Nanobody mutations against a DUF5071 domain-containing protein

The target, a DUF5071 domain-containing protein from Leisingera: MYLDVSVAGGTWYCDCMTPSFPTPQNKFNVQAVERALNHGSPPDGETISELLEWTQDENWPVAGPVTKLLSSFGRGVAPALIEVLGGDDSTWKHALLRGLVLQLEPDTWVLVEPAVRRLAEHPTDEEVREDVNTAAQKALAQHSNLSG

The starting nanobody, numbered sequentially along its chain: QVQLQESGGGLVQAGGSLRLSCAASGRTFSRYSMGWFRQAPGKEREFVATIRSFSGKAYYTDSVKGRFTISRDNAKNTVYLQMNSLKPDDTAVYYCAAPLRAPGRNVDPEDYDYWGQGTQVTVSS

A model of the two together, with the target as the first chain:
């Protein structure tokens, strides 16, 4: 435990034992992801967006570990994920649909499902060329199989 | 495939300001973390600043923190470097660079596949 050392009579509490959330420095920095798994508290939305960028290429050594880390944050991942799925980077969407989206817990999946359904049912021409619609259809099927 | 073209360099007095622009062409501008590097005569190319593609988070070398600001405008496919409080030591050719979908800090020139032709910045005392 560590006390806040405010100089002007402000807050007496300081969370100095919770260091800043570790993020990868490069695509090979898997140990930063291991430290993040042991961090003890979920990060803010800016940090989640930063981490999500490491899922852009499935071949990066950090991509798998980061996907596992992101899946552990629960509903907090949904806003950034929905933003990417609604954006214009079809290669990134395809990677997410094959990775993180398949690993979402039910409470998070409920939030993300409408974005995935649009990709499956009303894809753009580019999304079809990049197989985003097919990946989205598989994700829908996987998440529905838990009740079927 | 991305092509990068810098502009905005020139001669300026110490303490002055310049704004560099880097116009990018190509269908994937939004996918790249973008960076600025500089090379002074007789020295190796060194990292100045980078900005991430999605989060927009910026990183700076220590010697320019507080004086330089990197920003991007995806609608214009343009990245900017606002340089304030310029010093003679800032004199260099400034290069815009784009890594191939690498969001890290990207301080190593070898992480960048696409480079502009450079723009000269000269800061007189």
């Amino acid at each position: 435990m560590y006390l806040d050392v405010s100089v002007a009579g402000g807050t007496w509490y300081c969370d100095c034992m919770t260091p800043s959330f570790p993020t990868p420095q490069n695509k090979f920095n898997v140990q930063a992801v291991e430290r993040a798994l042991n961090h003890g508290s979920p990060p803010d939305g800016e940090t989640i967006s930063e981490l999500l960028e490491w899922t852009q290429d499935e071949n990066w050594p950090v991509a798998g570990p980061v996907t596992k880390l992101l899946s552990s944050f629960g509903r907090g991942v949904a806003p950034a994920l929905i933003e990417v799925l609604g954006g214009d980077d079809s290669t990134w969407k395809h990677a997410l649909l094959r990775g993180l989206v398949l690993q979402l817990e039910p409470d998070t999946w409920v939030l993300v499902e409408p974005a995935v359904r649009r990709l499956a049912e009303h894809p753009t021409d580019e999304e079809v060329r990049e197989d985003v619609n097919t990946a989205a259809q598989k994700a829908l099927a996987q998440h529905s199989n838990l009740s079927g | 495939q991305v092509q990068l073209q810098e502009s905005g360099g020139g001669l300026v007095q110490a303490g002055g300001s310049l704004r560099l622009s880097c116009a990018a062409s190509g269908r994937t501008f939004s996918r790249y973390s973008m960076g600025w590097f500089r090379q002074a005569p007789g020295k190796e190319r060194e990292f100045v600043a980078t900005i991430r593609s999605f989060s927009g988070k910026a990183y700076y070398t220590d010697s320019v923190k507080g004086r330089f600001t990197i920003s991007r405008d995806n609608a214009k496919n343009t990245v900017y470097l606002q340089m304030n409080s310029l010093k003679p030591d800032d004199t260099a050719v400034y290069y815009c660079a784009a890594p191939l979908r690498a969001p890290g800090r990207n301080v190593d020139p070898e992480d960048y596949d696409y480079w502009g032709q450079g723009t000269q910045v000269t800061v007189s005392s």

All structures and outcomes here come from computation, and none has been measured in an experiment.

Design 1. In the starting binder, R52 in CDR2 forms salt bridges with target E50 and E53, and P103 in CDR3 rests against target E53, W54 and W60. What does R52T/P103A do? Prediction: The modelled interface improves, and both mutations are kept. T52 hydrogen-bonds to target E53, while A103 still touches E53 and W54. Binder A102 gains a backbone hydrogen bond to target Q56, although the binder's S30 hydrogen bond to target D88 and R31 salt bridge to target D89 are lost. Smaller side chains may let the loops settle differently, but neither mutation can be credited alone.

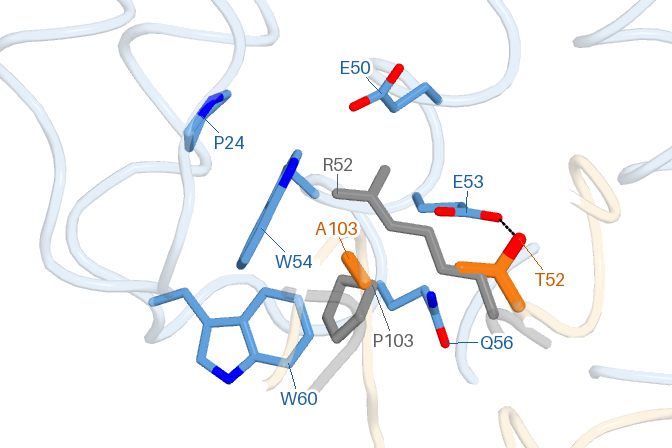
R52T/P103A near target E50, E53, W54 and W60, with old side chains gray, new ones orange and target residues blue. The close-ups each come from a single predicted structure, whose polar contacts are dashed; some don't hold up in repeat predictions, and the text doesn't count them.

Design 2. Binder F54 in CDR2 lies among target S49, L52, E53, A80, E83, V84 and W92. How does F54S fare? Prediction: It is strongly disfavored by the calculation, which finds no reliable binding arrangement. Serine is probably too small and polar to fill this partly hydrophobic pocket.

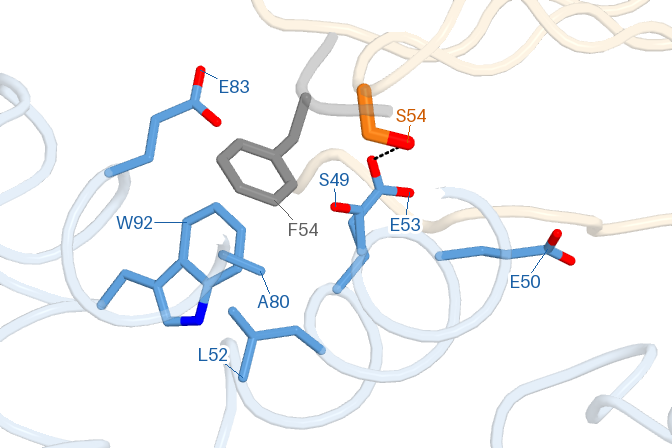
F54S with target L52, E53, A80 and W92.

Design 3. Binder S55 touches target S49 and hydrogen-bonds to E53, binder Y59 hydrogen-bonds to target E50, and binder R105 leans on target Q25. What follows from S55K/Y59K/R105H? Prediction: The modelled interface deteriorates sharply, and the binder cannot be placed with confidence. Lysines might seem suited to an acidic surface, but may fit less well than the hydroxyl-bearing residues they replace. The individual effects cannot be separated.

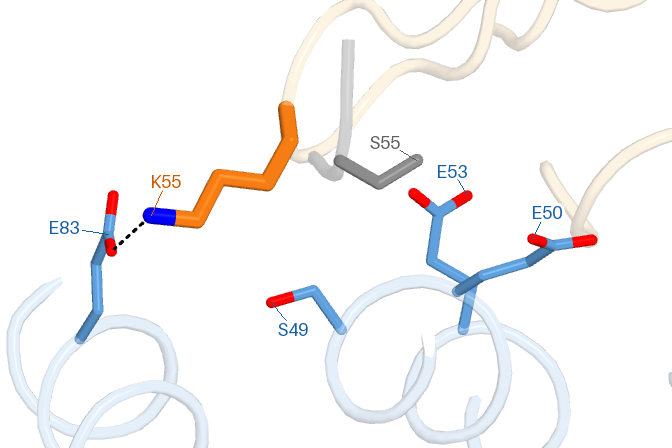
S55K with target S49, E50 and E53.

Design 4. Binder S53 grazes target E53, binder N106 grazes target Q25 and W54, and binder L100 has no stable contact. What is the effect of S53W/L100Y/N106V? Prediction: The result is essentially unchanged, and the mutations are not kept. W53 reaches target W92 and binder R101 settles against target Q56, while Y100 and V106 make no lasting contact. An added aromatic contact evidently need not bring a net gain.

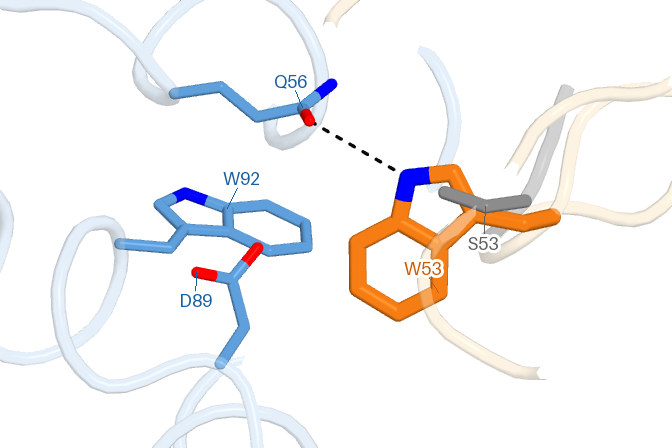
S53W with target Q56, D89 and W92.

Design 5. Binder Y59 hydrogen-bonds to target E50, and binder A103 sits against target E53 and W54. How does Y59R/A103P compare with the best design so far? Prediction: The calculation strongly disfavors it and yields no dependable complex. Proline at 103 was compatible with the starting interface, so suspicion falls on Y59R, though proline could behave differently alongside binder T52.

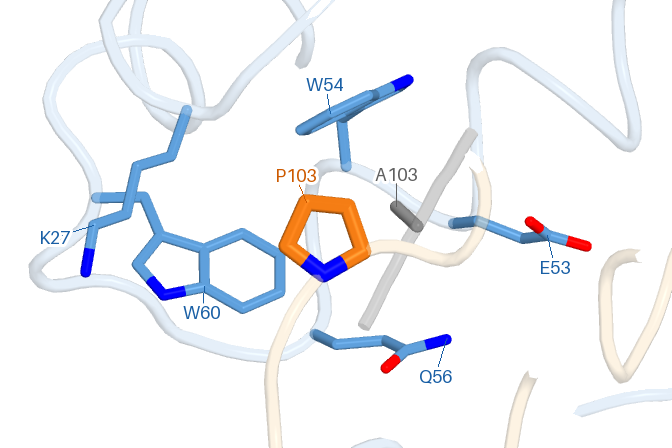
A103P with target E53, W54, Q56 and W60.

Design 6. Binder T52 hydrogen-bonds to target E53, which binder A103 also touches along with target W54. What happens with T52R/A103N? Prediction: The modelled interface deteriorates. R52 forms a salt bridge with target E53, but N103 only brushes target Q56 and W60. Binder R31 loses its hydrogen bond to the target D88 backbone, and binder R101 its salt bridge with target D89. Polar asparagine may suit the surface of target W54 less well than alanine does.

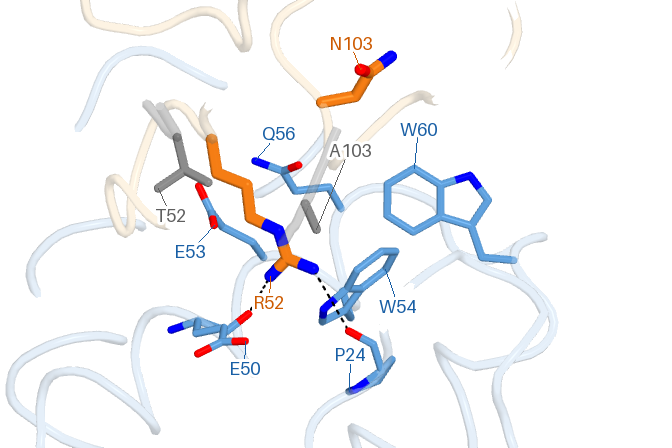
T52R/A103N with target E50, E53, W54 and Q56.

Design 7. Binder T52 bonds to target E53, and binder F54 occupies the pocket by target L52, V84 and W92. What does T52D/F54W do? Prediction: It is heavily disfavored, with no trustworthy placement of the binder. Aspartate would bring negative charge next to target E53, and tryptophan may be too bulky for the pocket. Either could be responsible.

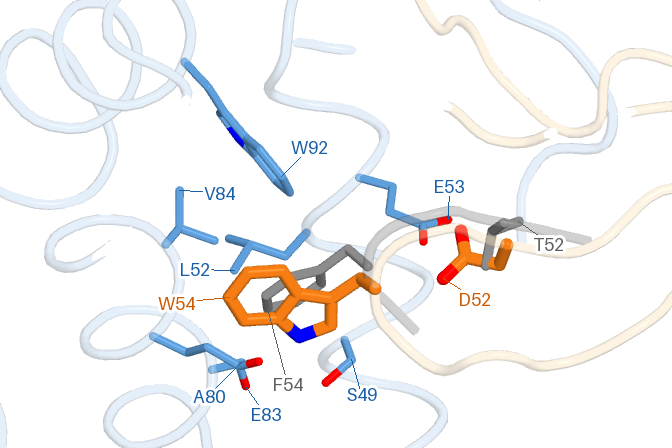
T52D/F54W in an overlay, with target L52, E53, V84 and W92.

Design 8. Beside the pocket-filling F54, binder S55 hydrogen-bonds to target E53. In CDR3, R101 hydrogen-bonds to target Q56 and pairs with D89. How does F54W/S55E/R101Y fare? Prediction: The modelled interface deteriorates severely, leaving no credible arrangement. Crowding in the pocket, repulsion between binder E55 and the target's glutamates, and removal of the charge facing target D89 are all plausible causes.

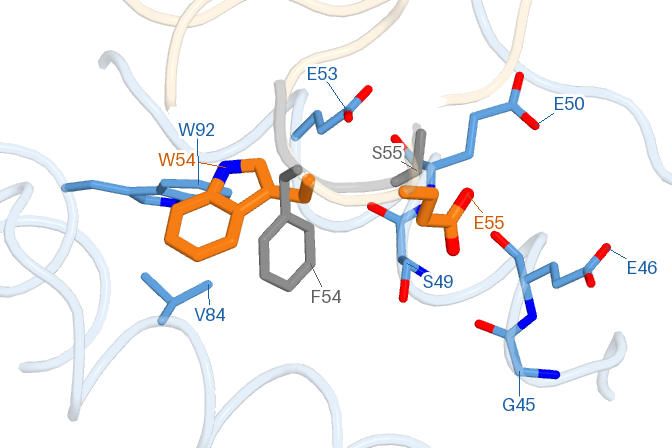
F54W/S55E in an overlay, with target S49, E50, E53 and W92.

Design 9. Binder R105 in CDR3 rests on target Q25. What is the effect of R105P? Prediction: The calculation favors it, and it joins the best design so far. P105 lies against target W54, and binder G104 gains a backbone hydrogen bond to target Q56. Binder S55 and Y59 pick up contacts with target E50 and Q25, respectively, while binder K57 loses its salt bridge to E50. Proline may steady the loop while offering a nonpolar surface to the tryptophan.

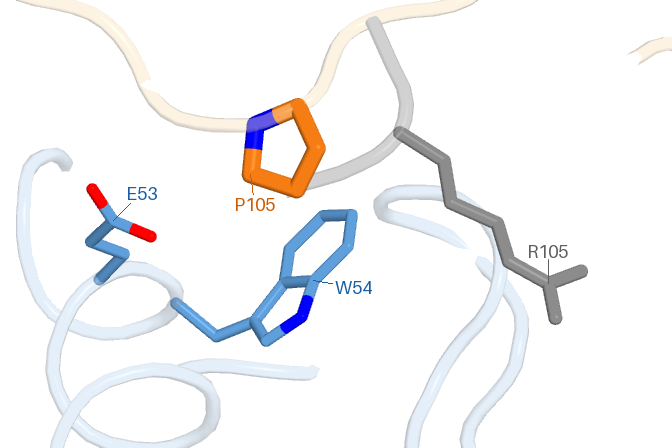
R105P in an overlay, with target E53 and W54.

Design 10. Binder A58 in CDR2 and P99 in CDR3 have no persistent target contact, and binder V107 only skims target Q25 and N26. What follows from A58T/P99V/V107T? Prediction: The modelled interface improves greatly, and all three are carried forward. None of the new side chains holds a contact with the target. Binder R31 shifts its packing from target D88 to D89 and gains a salt bridge with E126, and binder A103 presses on target E53. The contacts that binder Y59 and G104 had just gained disappear. An indirect effect on loop shape is likely, but cannot be assigned to one mutation.

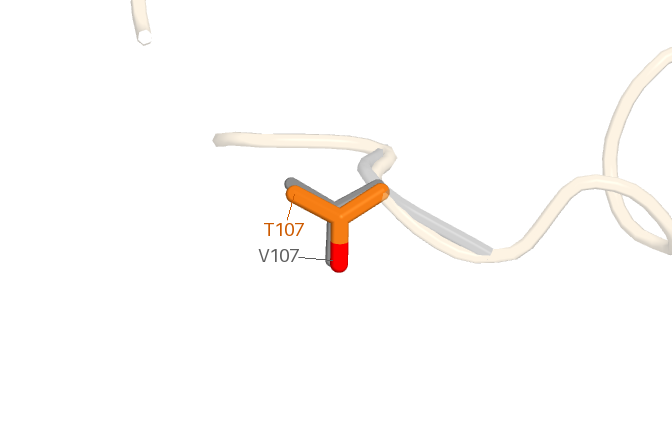
V107T in an overlay, with no target residue near enough to be drawn.

Design 11. Binder L100 and N106 in CDR3 now both lack stable target contacts. What does L100Y/N106V do? Prediction: It makes no appreciable difference and is not retained. The new residues also stay clear of the target, and, as in design 4, these substitutions appear to be tolerated.

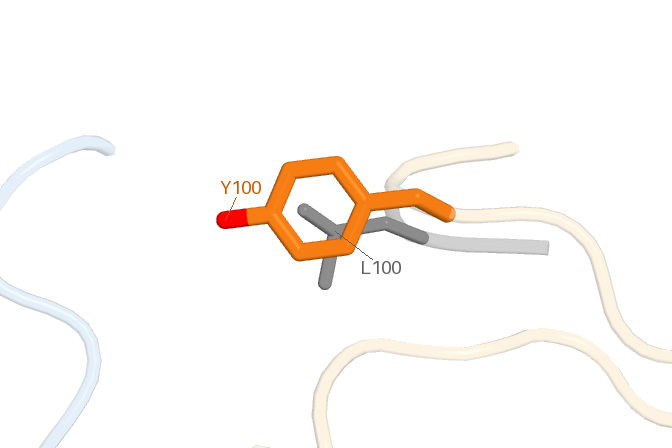
L100Y, with no target residue within drawing range.

Design 12. Binder R31 in CDR1 forms salt bridges with target D88 and E126, hydrogen-bonds to the D88 backbone and touches D89. How does R31K fare? Prediction: The calculation has no real preference, and arginine stays. K31 lacks the salt bridges but keeps the backbone hydrogen bond and lies against target D88 and D89. A long, positive side chain may be enough here without those particular pairings.

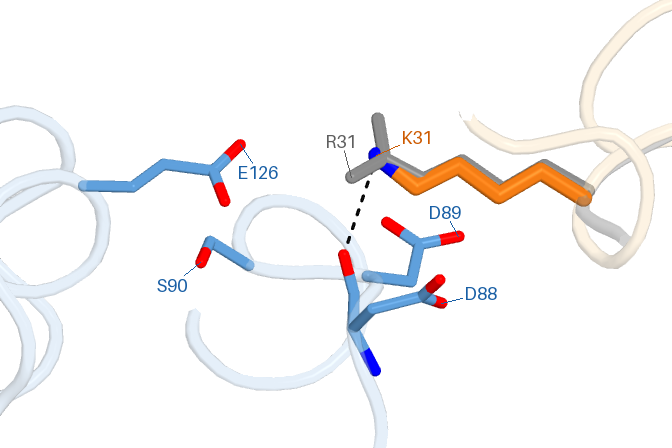
R31K with target D88, D89 and E126.

Design 13. Binder K57 in CDR2 now lies against target E50 and forms a salt bridge with it. What happens with K57R? Prediction: The modelled interface deteriorates, so lysine stays. R57 makes the same kinds of contact with target E50, and the contacts therefore do not explain the loss. Preserving charge does not guarantee an equivalent result.

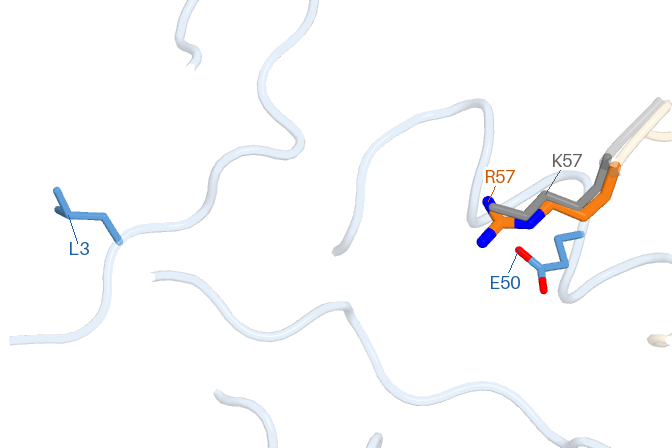
K57R with target L3 and E50.

Design 14. Binder R31 pairs with target D88 and E126, and binder K57 with target E50. Binder R101 pairs with target D89, touches Q56 and hydrogen-bonds to T91. What is the effect of R31N/K57H/R101L? Prediction: It is strongly disfavored, and no convincing complex emerges. Removing so much positive charge opposite an acidic surface is the likely cause, though each position's share is unknown.

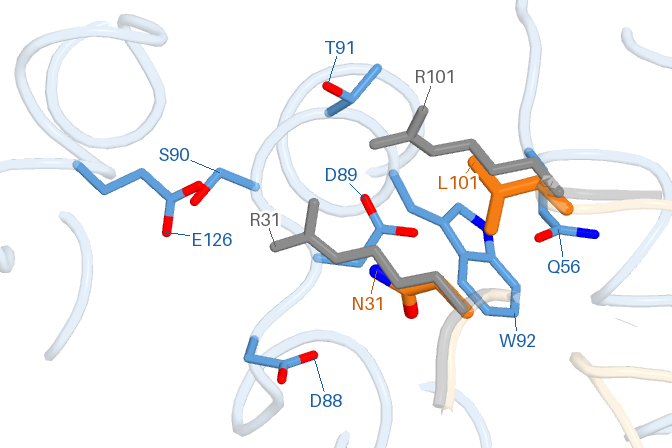
R31N/R101L in an overlay, with target D88, D89, T91 and E126.

Design 15. Binder A102 in CDR3 hydrogen-bonds to target Q56 through its backbone. What does A102P do? Prediction: The modelled interface deteriorates markedly. The hydrogen bond survives, so the contacts offer no explanation. Proline restricts backbone angles, which may strain the loop here even though it is favored at binder position 105.

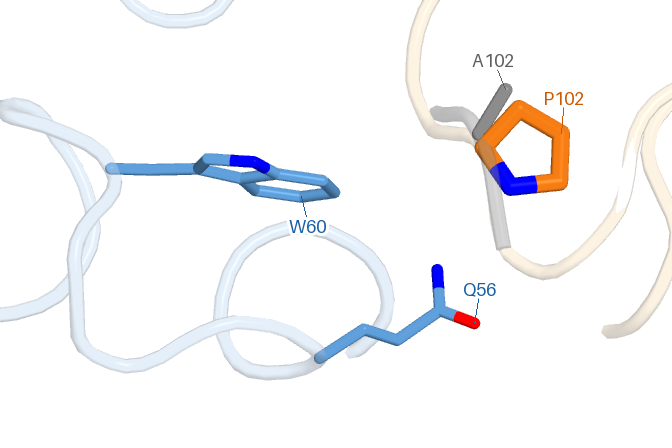
A102P with target Q56 and W60.

Design 16. Binder T52 touches and hydrogen-bonds to target E53. How does T52R fare on its own? Prediction: The outcome is about level, and threonine is retained. R52 rests against target E53 without a hydrogen bond or salt bridge. This tolerance hints that position 103 mattered more in designs 1 and 6, although the surrounding sequence has since changed.

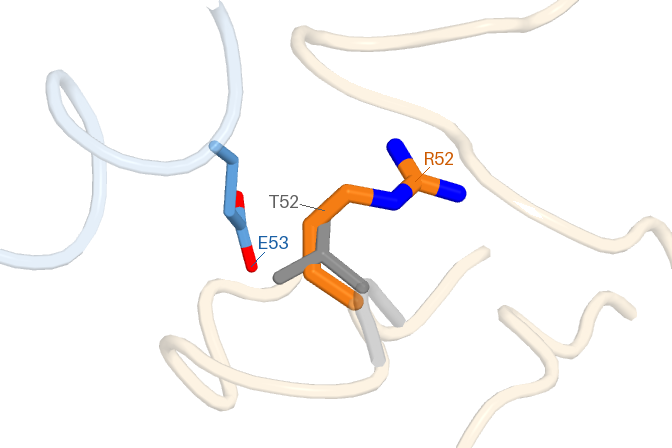
T52R with target E53.

Design 17. Binder F54 fills its pocket and makes a backbone hydrogen bond to target E53. What follows from F54M? Prediction: The calculation disfavors it by a wide margin. M54 keeps the hydrogen bond and touches target E53, E83, V84 and W92, but no longer S49, L52 or A80. Hydrophobic character alone seems insufficient, and the flat phenyl ring probably matches the pocket better.

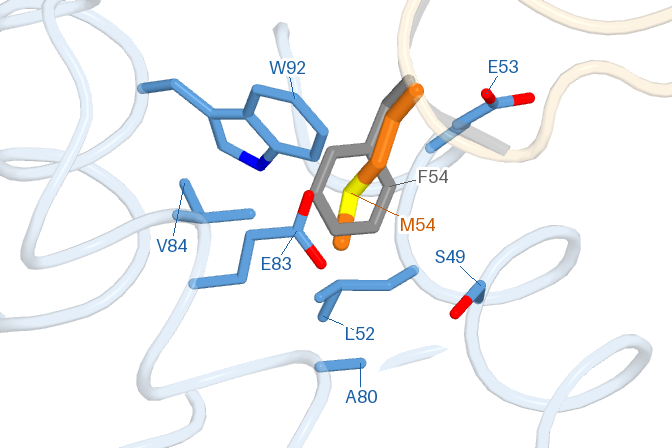
F54M with target S49, L52, A80, V84 and W92.

Design 18. Binder R31 engages target D88, D89 and E126, while binder G104 only brushes target W54. What happens with R31G/G104N? Prediction: The modelled interface deteriorates drastically, and the binder's position becomes uncertain. Glycine at 31 offers nothing to the acidic patch, and asparagine at 104 may hinder a turn that relies on glycine's flexibility. The two effects cannot be told apart.

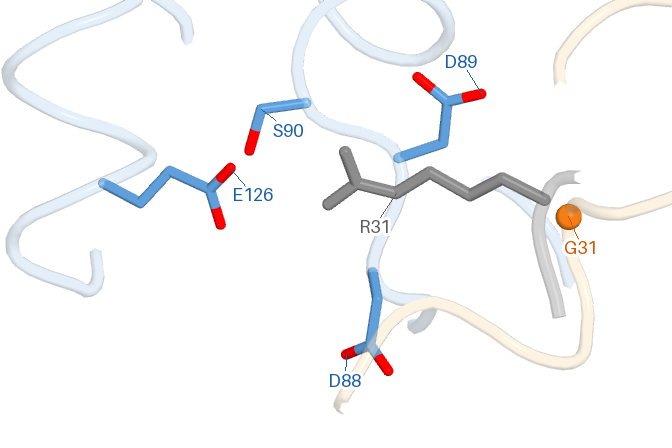
R31G with target D88, D89 and E126.

The best design overall is design 10, which carries R52T/A58T/P99V/P103A/R105P/V107T. The calculation favors it greatly over the start and models its interface with confidence.

Its sequence: QVQLQESGGGLVQAGGSLRLSCAASGRTFSRYSMGWFRQAPGKEREFVATITSFSGKTYYTDSVKGRFTISRDNAKNTVYLQMNSLKPDDTAVYYCAAVLRAAGPNTDPEDYDYWGQGTQVTVSS

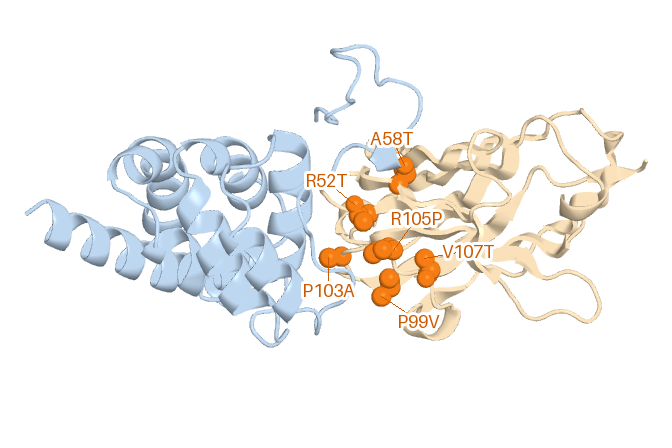
The final complex, with the target pale blue, the binder pale orange and side chains that differ from the start as orange spheres.

For this target, the predictions favor phenylalanine at binder position 54, in the pocket lined by target L52, A80, V84 and W92. Around it they favor serine at 55 to hydrogen-bond with target E53, threonine or arginine at 52, and lysine at 57 opposite target E50. The acidic patch of target D88, D89 and E126 is best met by arginine or lysine at binder position 31 and arginine at 101.

In the binder's CDR3, the preferred pattern is alanine at 102 by target Q56, alanine at 103 against target E53 and W54, glycine at 104, and proline at 105, which rests on target Q25 in the final model. Binder T58, V99 and T107 are favored as a group despite making no steady contact.

The clearest mutations to avoid are F54S, F54M, A102P and K57R, each disfavored on its own. On weaker evidence from combined mutations, the predictions also argue against tryptophan at binder position 54, acidic residues at 52 or 55, basic residues in place of Y59, asparagine at 103 or 104, and stripping the binder of the positive charges that face the target's acidic side chains.